# A nanobody against an Arthrobacter DksA/TraR zinc finger protein

The target is a DksA/TraR C4-type zinc finger domain-containing protein from Arthrobacter.

Target sequence: MDTARFAAIIDDHIDSARAKIDTVLADIREVTAAAKDTPADDEHDPEGTTVSVERANEVSMLAALEASLVELLDARVRLDDGAYGICERCGEPIPEARLEIRPEARFCVACAAAARRR

Starting nanobody sequence: ELQLVESGGGLVQAGGSLTVSCAASGFTISTNVMGWSRQAPGKERELVAAIFLGGVTFYADTVKGRFTISRDNAKNTLYLQMNSLKPEDTAMYYCAAAEGGLPLALRENFAYWGQGTQVTVSG

Predicted starting complex, target first:
């Protein structure tokens, strides 16, 4: 496995996820500022964000992007530790073609499919 | 002024459980990426867990499945529930916050740190 090549792939995905998170946070701040003219949406603020349809959509996007970022950061750690690219269920190498598309993957395609059924 | 104060450390037997807490003042934990790091004697500081603005959590592989990070926004307090403790978990545990409150802090880019609380696991 070309460690330097996959480090670059993971880092590019990390950078992309961070940029998208920044955009979503800026959008949440704009929606929150506009909502100050609207007196009634504070009963659900579990993560410090204001609940509305538009804010709920953007908070959901933030959570999805953060989940992706966490998986990528974890993959970067596995790469640095020499544990990257091995399926954690069966112990077989994950195909490089899969890692090129999904650099955060912990499982080969077969084991990932089996986990979804369970 | 920003302060992070850990508490709840102590001596616990292997297999036991312990919760450490971190009271924050001078900022709001729900608008910052918050984390727990630990440092055992003679070892480098290790990020153990983090919680992001959207509620997404990260855990080091060495604690995954055993530790749970959480926050109480009303009390402005961060928690680490530690179950199935092992002697290897013995360390000083530090509460940490990312600079600027942005969720993009790298695992080791935390800017603000508490003084730590000692967790010692015997046996």
């Amino acid at each position: 496995m070309d460690t330097a090549r996959f480090a670059a792939i993971i880092d590019d995905h990390i950078d992309s996820a961070r940029a998208k998170i920044d955009t979503v946070l800026a959008d949440i701040r704009e929606v929150t500022a506009a909502a100050k003219d609207t007196p009634a949406d504070d009963e659900h603020d579990p993560e410090g964000t204001t609940v509305s349809v538009e804010r709920a959509n953007e908070v959901s996007m933030l959570a999805a992007l953060e989940a992706s970022l966490v998986e990528l950061l974890d993959a970067r750690v596995r790469l640095d530790d020499g544990a990257y690219g091995i399926c954690e269920r069966c112990g077989e190498p994950i195909p490089e073609a899969r890692l090129e598309i999904r650099p955060e993957a912990r499982f080969c395609v077969a084991c990932a499919a089996a986990a979804r059924r369970r | 002024e920003l302060q992070l104060v850990e508490s709840g450390g102590g001596l616990v037997q292997a297999g036991g459980s312990l919760t450490v807490s971190c009271a924050a003042s001078g900022f709001t934990i729900s608008t910052n990426v918050m984390g727990w790091s630990r440092q055992a004697p003679g070892k480098e500081r290790e990020l153990v867990a983090a919680i992001f603005l959207g509620g997404v959590t990260f855990y080091a592989d060495t604690v995954k499945g055993r530790f749970t990070i959480s926050r109480d926004n009303a009390k402005n307090t961060l928690y680490l529930q530690m179950n199935s403790l092992k002697p290897e978990d013995t360390a000083m545990y530090y509460c940490a916050a990312a600079e600027g409150g942005l969720p993009l802090a790298l695992r080791e880019n935390f800017a603000y740190w508490g003084q730590g609380t000692q967790v010692t696991v015997s046996g």

The site is a helical surface where the target's acidic E66 lies among nonpolar A63, A67 and V70. The binder's CDR2 loop covers this patch, while CDR3 reaches target R18, L73 and V77. Numbering is sequential along each chain and follows no antibody scheme.

All structures and binding changes here come from computational prediction, with no laboratory measurement. Each candidate is built on, and compared with, the best design so far, called the reference. Swaps always refer to binder residues.

## F52N and G54D

Both swaps fall in CDR2, where F52 rests against target E66 and V70, and the backbone of G54 hydrogen-bonds to that same glutamate. The model says the pair greatly weakens the interface, and it finds no reliable pose. Losing the ring may cost nonpolar contact, and an aspartate could repel target E66.

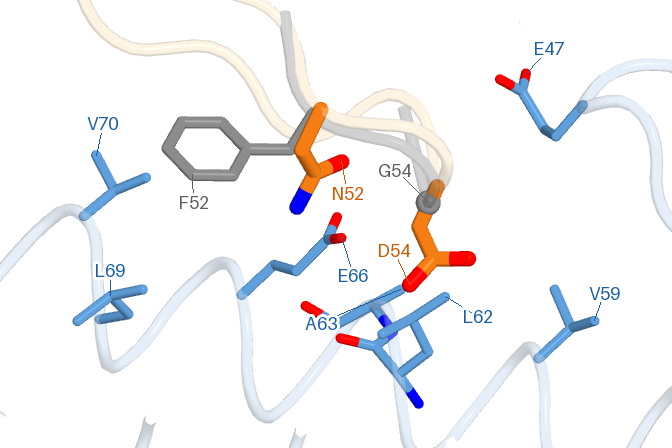
F52N and G54D overlaid on the reference pose near target E66 and V70, with old side chains gray, new ones orange and target residues blue. Throughout, dashed lines are the polar contacts of just the one model drawn; a bond that most other predictions lack is treated as absent in the text.

## F52Y and V56T

This candidate adds a hydroxyl to F52, which touches target E66 and V70, and puts threonine in place of V56, which meets target A63, E66 and A67. The swaps appear to impair predicted binding severely. No dependable placement emerges, perhaps because both bring polar groups into largely nonpolar contacts.

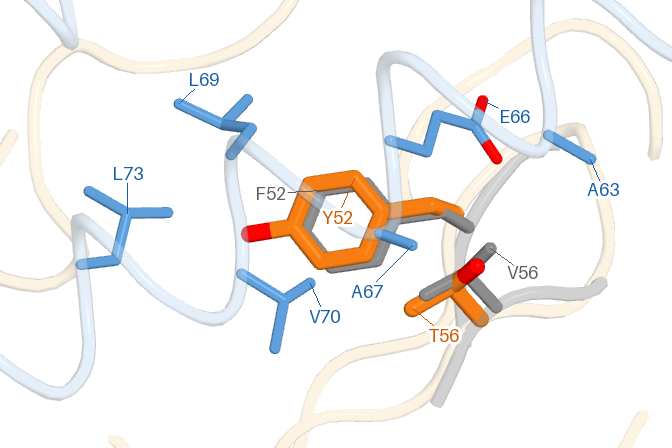
F52Y and V56T with target A63, E66, A67 and V70.

## F52Y and P103A

Tyrosine again replaces the ring beside target E66 and V70, now with alanine for CDR3's P103, which has no consistent partner. The complex is predicted to bind far less tightly than the reference, and its geometry is uncertain. The recurrence of F52Y casts suspicion on the hydroxyl, although removing proline could also loosen CDR3.

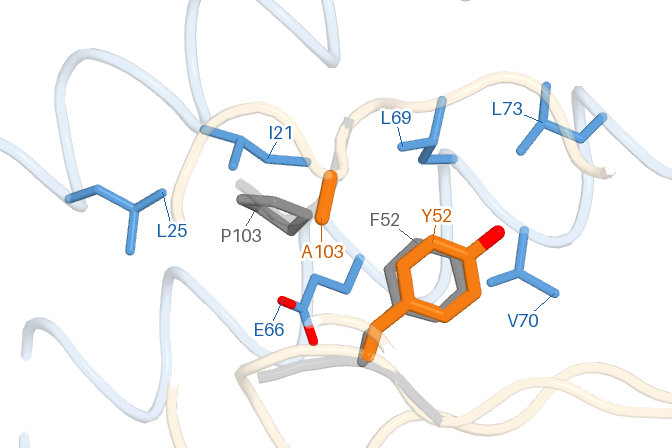
F52Y and P103A overlaid on the reference pose near target I21, E66 and V70.

## G54P and L102N

Proline replaces G54, whose backbone bonds to target E66, and asparagine replaces L102, a CDR3 residue without lasting target contact. Per the model, the pair probably lowers affinity sharply. The new contacts cannot be assigned, but proline lacks an amide hydrogen and restricts the backbone, so it may disrupt that bond.

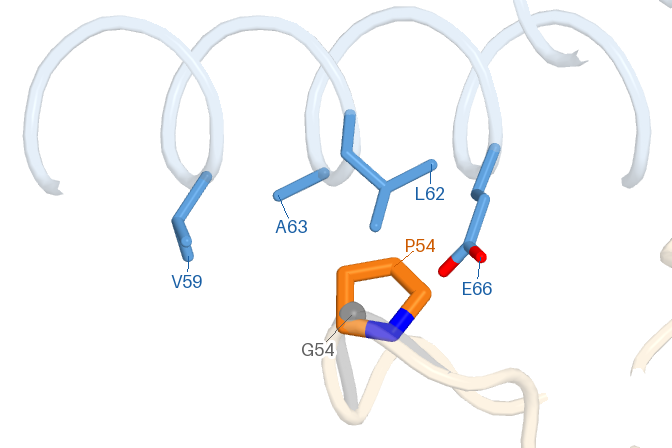
G54P overlaid on the reference pose near target L62, A63 and E66.

## F52W and A105K

Here F52, lying against target E66 and V70, grows to tryptophan, while A105, which makes no steady contact from CDR3, becomes lysine. The model says this weakens the interface, though less drastically than the preceding pairs. The pose is unresolved, and either the bulkier ring or the added charge could be responsible.

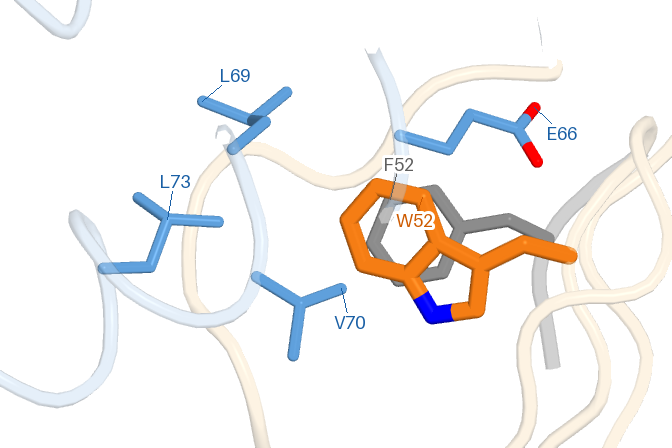
F52W with target E66, L69, V70 and L73.

## S30P and L104F

S30 in CDR1, which has no regular partner, becomes proline, and L104 in CDR3, which leans on target R18, becomes phenylalanine. The swaps appear to have little effect on predicted binding and are not kept. P30 remains unengaged and F104 still meets target R18, suggesting that either hydrophobic side chain can lie along the arginine.

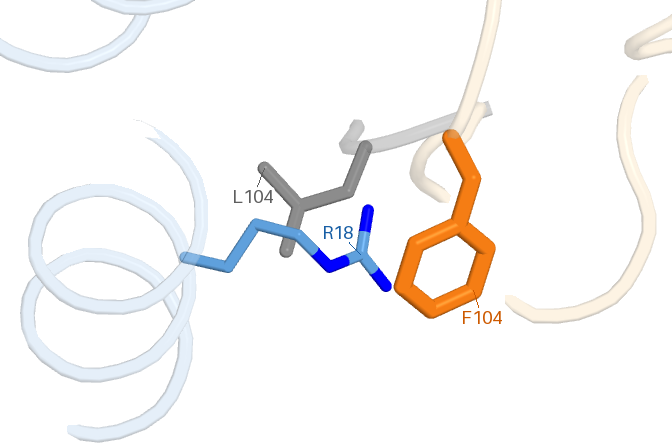
L104F beside target R18, with the old binder overlaid on the new pose.

## F52H and L104Y

Histidine takes over from F52 at target E66 and V70, and tyrosine from L104 at target R18. The modelled complex binds much less tightly than the reference and has no trustworthy pose. Since position 104 can accept a ring, the smaller, more polar histidine is the likelier cause, though tyrosine's hydroxyl may contribute.

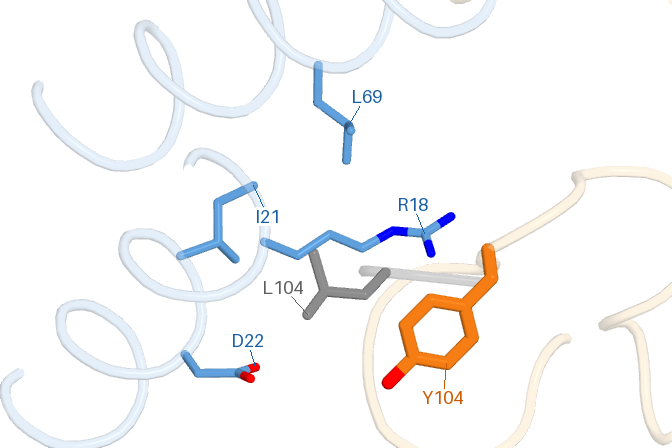
L104Y overlaid on the reference pose near target R18, I21 and D22.

## L53R and V56L

In CDR2, arginine replaces L53, whose backbone bonds to target E66, and leucine replaces V56, which contacts target A63, E66 and A67. Per the model, affinity probably falls steeply. With no clear pose the reasons are tentative: leucine may crowd the helix, and arginine may be poorly suited to its nonpolar surroundings.

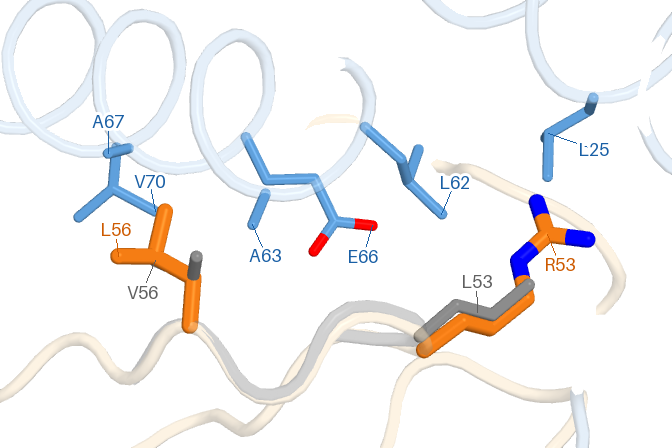
L53R and V56L overlaid on the reference pose near target L25, L62, A63 and E66.

## F58K and P103G

This candidate trades CDR2's F58, which touches target V70, for lysine, and the unengaged P103 for glycine. The model says the interface becomes far weaker, and it cannot place the binder securely. Lysine may cover valine less well than a ring does, while glycine could make CDR3 too mobile.

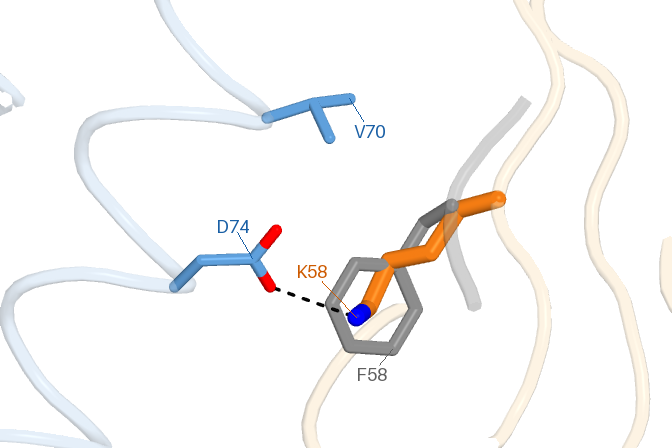
F58K with target V70 and D74.

## L104F and R107S

Two CDR3 residues change: L104, next to target R18, and R107, which lies against target V77. The pair appears to impair predicted binding, leaving the new contacts undetermined. Because L104F is tolerated alongside S30P, the loss more likely comes from serine being too short to replace the arginine's contact.

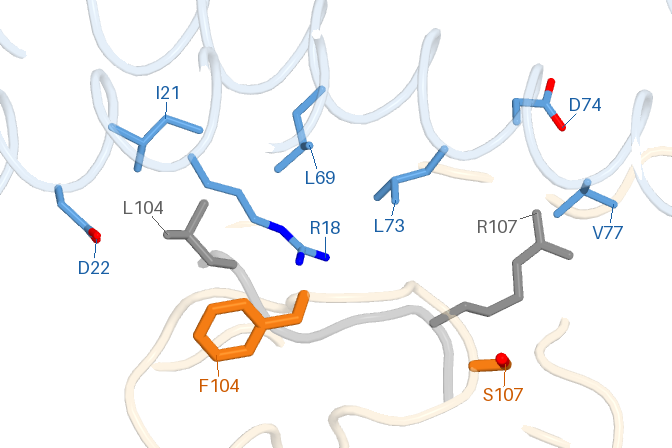
L104F and R107S overlaid on the reference pose near target R18, D74 and V77.

## S30N and G54A

Asparagine replaces the partnerless S30, and G54, bonded through its backbone to target E66, gains a methyl group. The complex is predicted to bind far more tightly than the reference, and this candidate becomes the new reference.

A54 keeps the hydrogen bond and adds contact with target L62 and A63, while N30 finds no steady partner. The methyl plausibly fills a small nonpolar space without aspartate's charge or proline's backbone constraints. That points to G54A, although neither swap is tested alone.

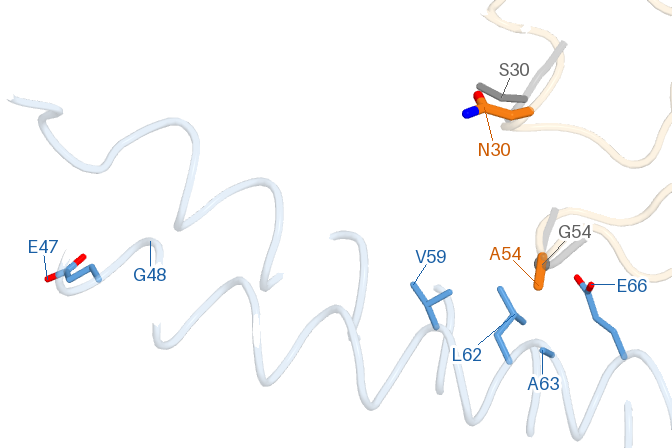
S30N and G54A with target E47, L62, A63 and E66.

## F52S and L53Y

In the new reference, F52 still meets target E66 and V70, and L53 touches target L25 while its backbone bonds to the glutamate. They become serine and tyrosine, respectively. Per the model, this probably lowers affinity greatly. No convincing pose remains, possibly because shrinking one residue and enlarging its neighbor spoils the fit of CDR2.

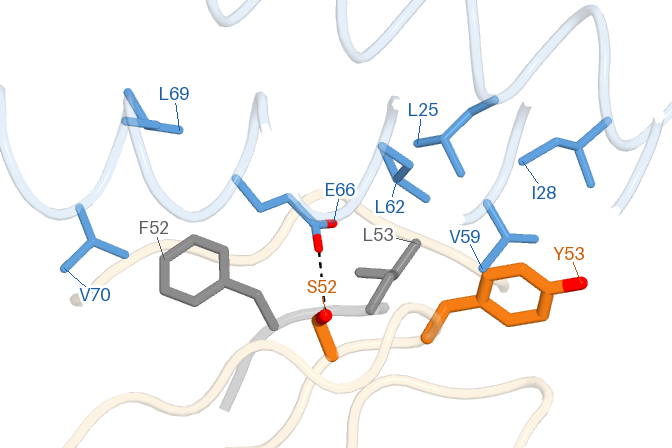
F52S and L53Y with target L25, L62, E66 and V70.

## N30S and F52S

N30, without a regular contact, reverts to serine, and serine also replaces F52 against target E66 and V70. The model says the interface weakens greatly, and the binder's position is uncertain. Uncompensated loss of the ring's packing is a reasonable explanation, but an indirect role for N30 cannot be excluded.

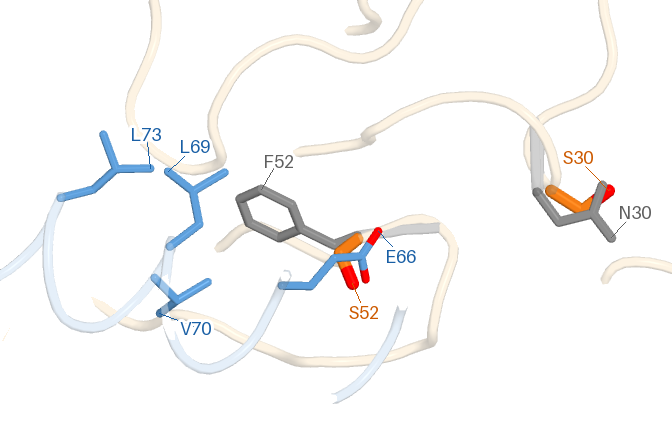
N30S and F52S overlaid on the reference pose, with target E66, L69 and V70.

## T31D and F52S

Aspartate replaces T31, a CDR1 residue with no stable partner, while F52, beside target E66 and V70, again becomes serine. The swaps appear to improve predicted binding, and both are carried into a new reference.

D31 forms a salt bridge with target R55, S52 hydrogen-bonds to target E66, and the pose shifts. Binder L53 moves from target L25 to L62, and framework K64 gains a salt bridge with target D74. The backbones of binder L53 and A54 release target E66, while that of binder L102 takes it up.

Both other candidates carrying F52S fare poorly, so its value seems to depend on context. The new charge pair may favor a pose in which a small hydrogen-bonding residue is useful at position 52.

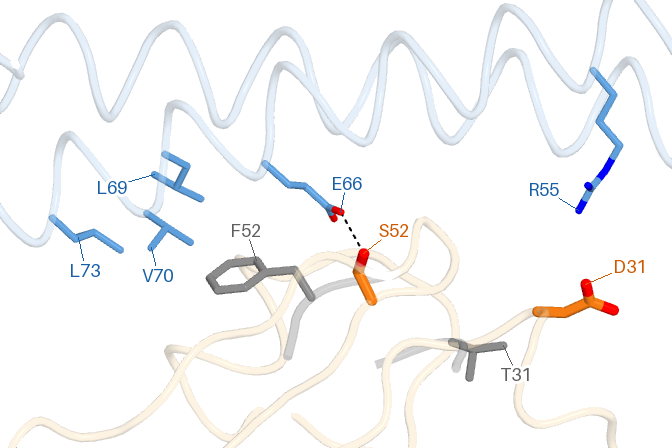
T31D and F52S with target R55, E66 and V70.

## L53Y and R107D

Tyrosine replaces L53, now against target L62, and aspartate replaces R107, now close to the similarly charged target R18. The computed complex binds far less tightly than the reference and lacks a well-defined pose. Charge reversal might be expected to relieve repulsion, so that contact does not explain the result. Tyrosine, present in both poor candidates carrying L53Y, may be too bulky.

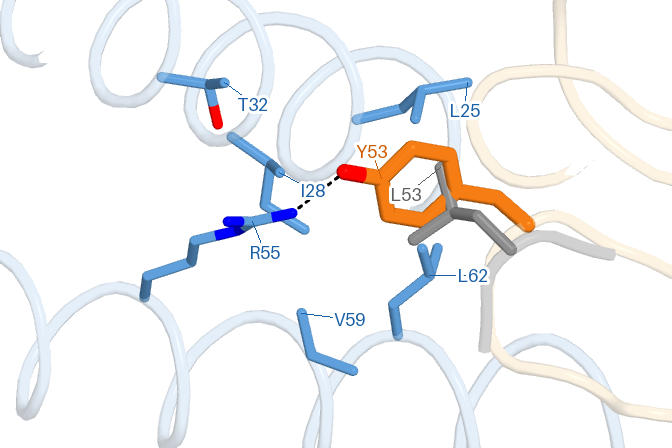
L53Y with target L25, I28, V59 and L62.

## P103L and L106V

In CDR3, P103 now nestles against target R18, I21 and L69, and L106 touches target L73. They become leucine and valine, respectively. Per the model, the pair probably leaves affinity about the same, and the reference stands.

L103 meets target R18 and L73, V106 retains its contact, and binder F58 regains target V70. The contacts gained may offset those lost.

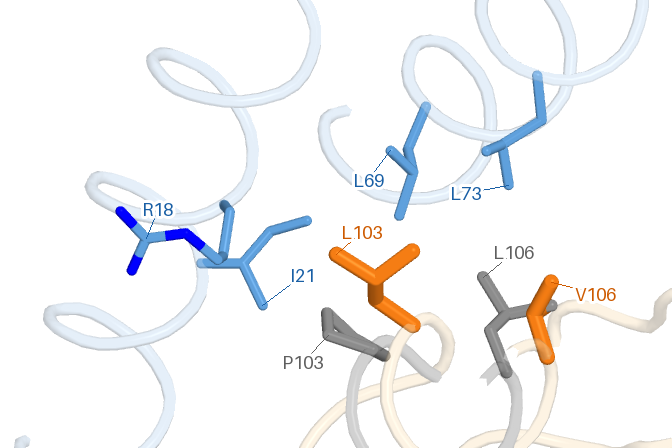
P103L and L106V with target R18, I21, L69 and L73.

## The resulting design

The best design overall is the T31D and F52S candidate, which also inherits S30N and G54A. It is predicted to bind far better than the starting nanobody, with moderate confidence in the modelled interface.

Final sequence: ELQLVESGGGLVQAGGSLTVSCAASGFTINDNVMGWSRQAPGKERELVAAISLAGVTFYADTVKGRFTISRDNAKNTLYLQMNSLKPEDTAMYYCAAAEGGLPLALRENFAYWGQGTQVTVSG

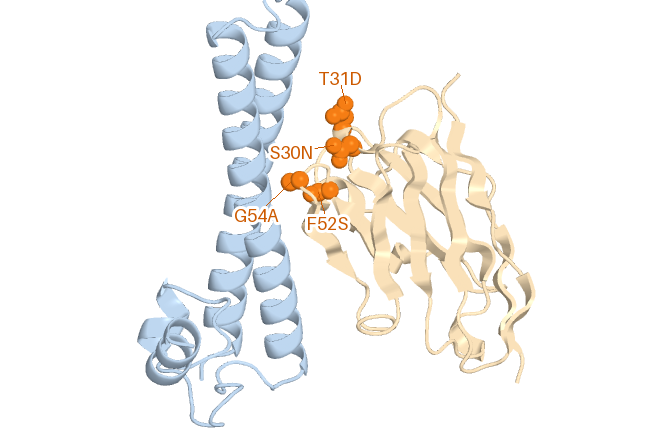
The final complex, with the target pale blue, the binder pale orange and side chains that differ from the start as orange spheres.

## What the target wants from a binder

The predictions favor hydrogen bonds to target E66, surrounded by compact nonpolar contacts. In the final pose, binder S52 and the L102 backbone supply the bonds, while L53, A54 and V56 cover target L62 and A63. Two salt bridges complete the arrangement, calling for an acid at binder position 31 opposite target R55 and a base at 64 opposite target D74.

CDR3 appears to suit nonpolar residues at 103 and 106, facing target R18, I21, L69 and L73, with some latitude in shape. Position 52 depends on its setting: phenylalanine is favored in the original pose, and serine only in the company of D31, N30 and A54.

The predictions disfavor candidates with aspartate or proline at 54, arginine or tyrosine at 53, threonine or leucine at 56, lysine at 58, or short polar residues at 107. Each comes from a paired swap, so these are cautions rather than isolated effects.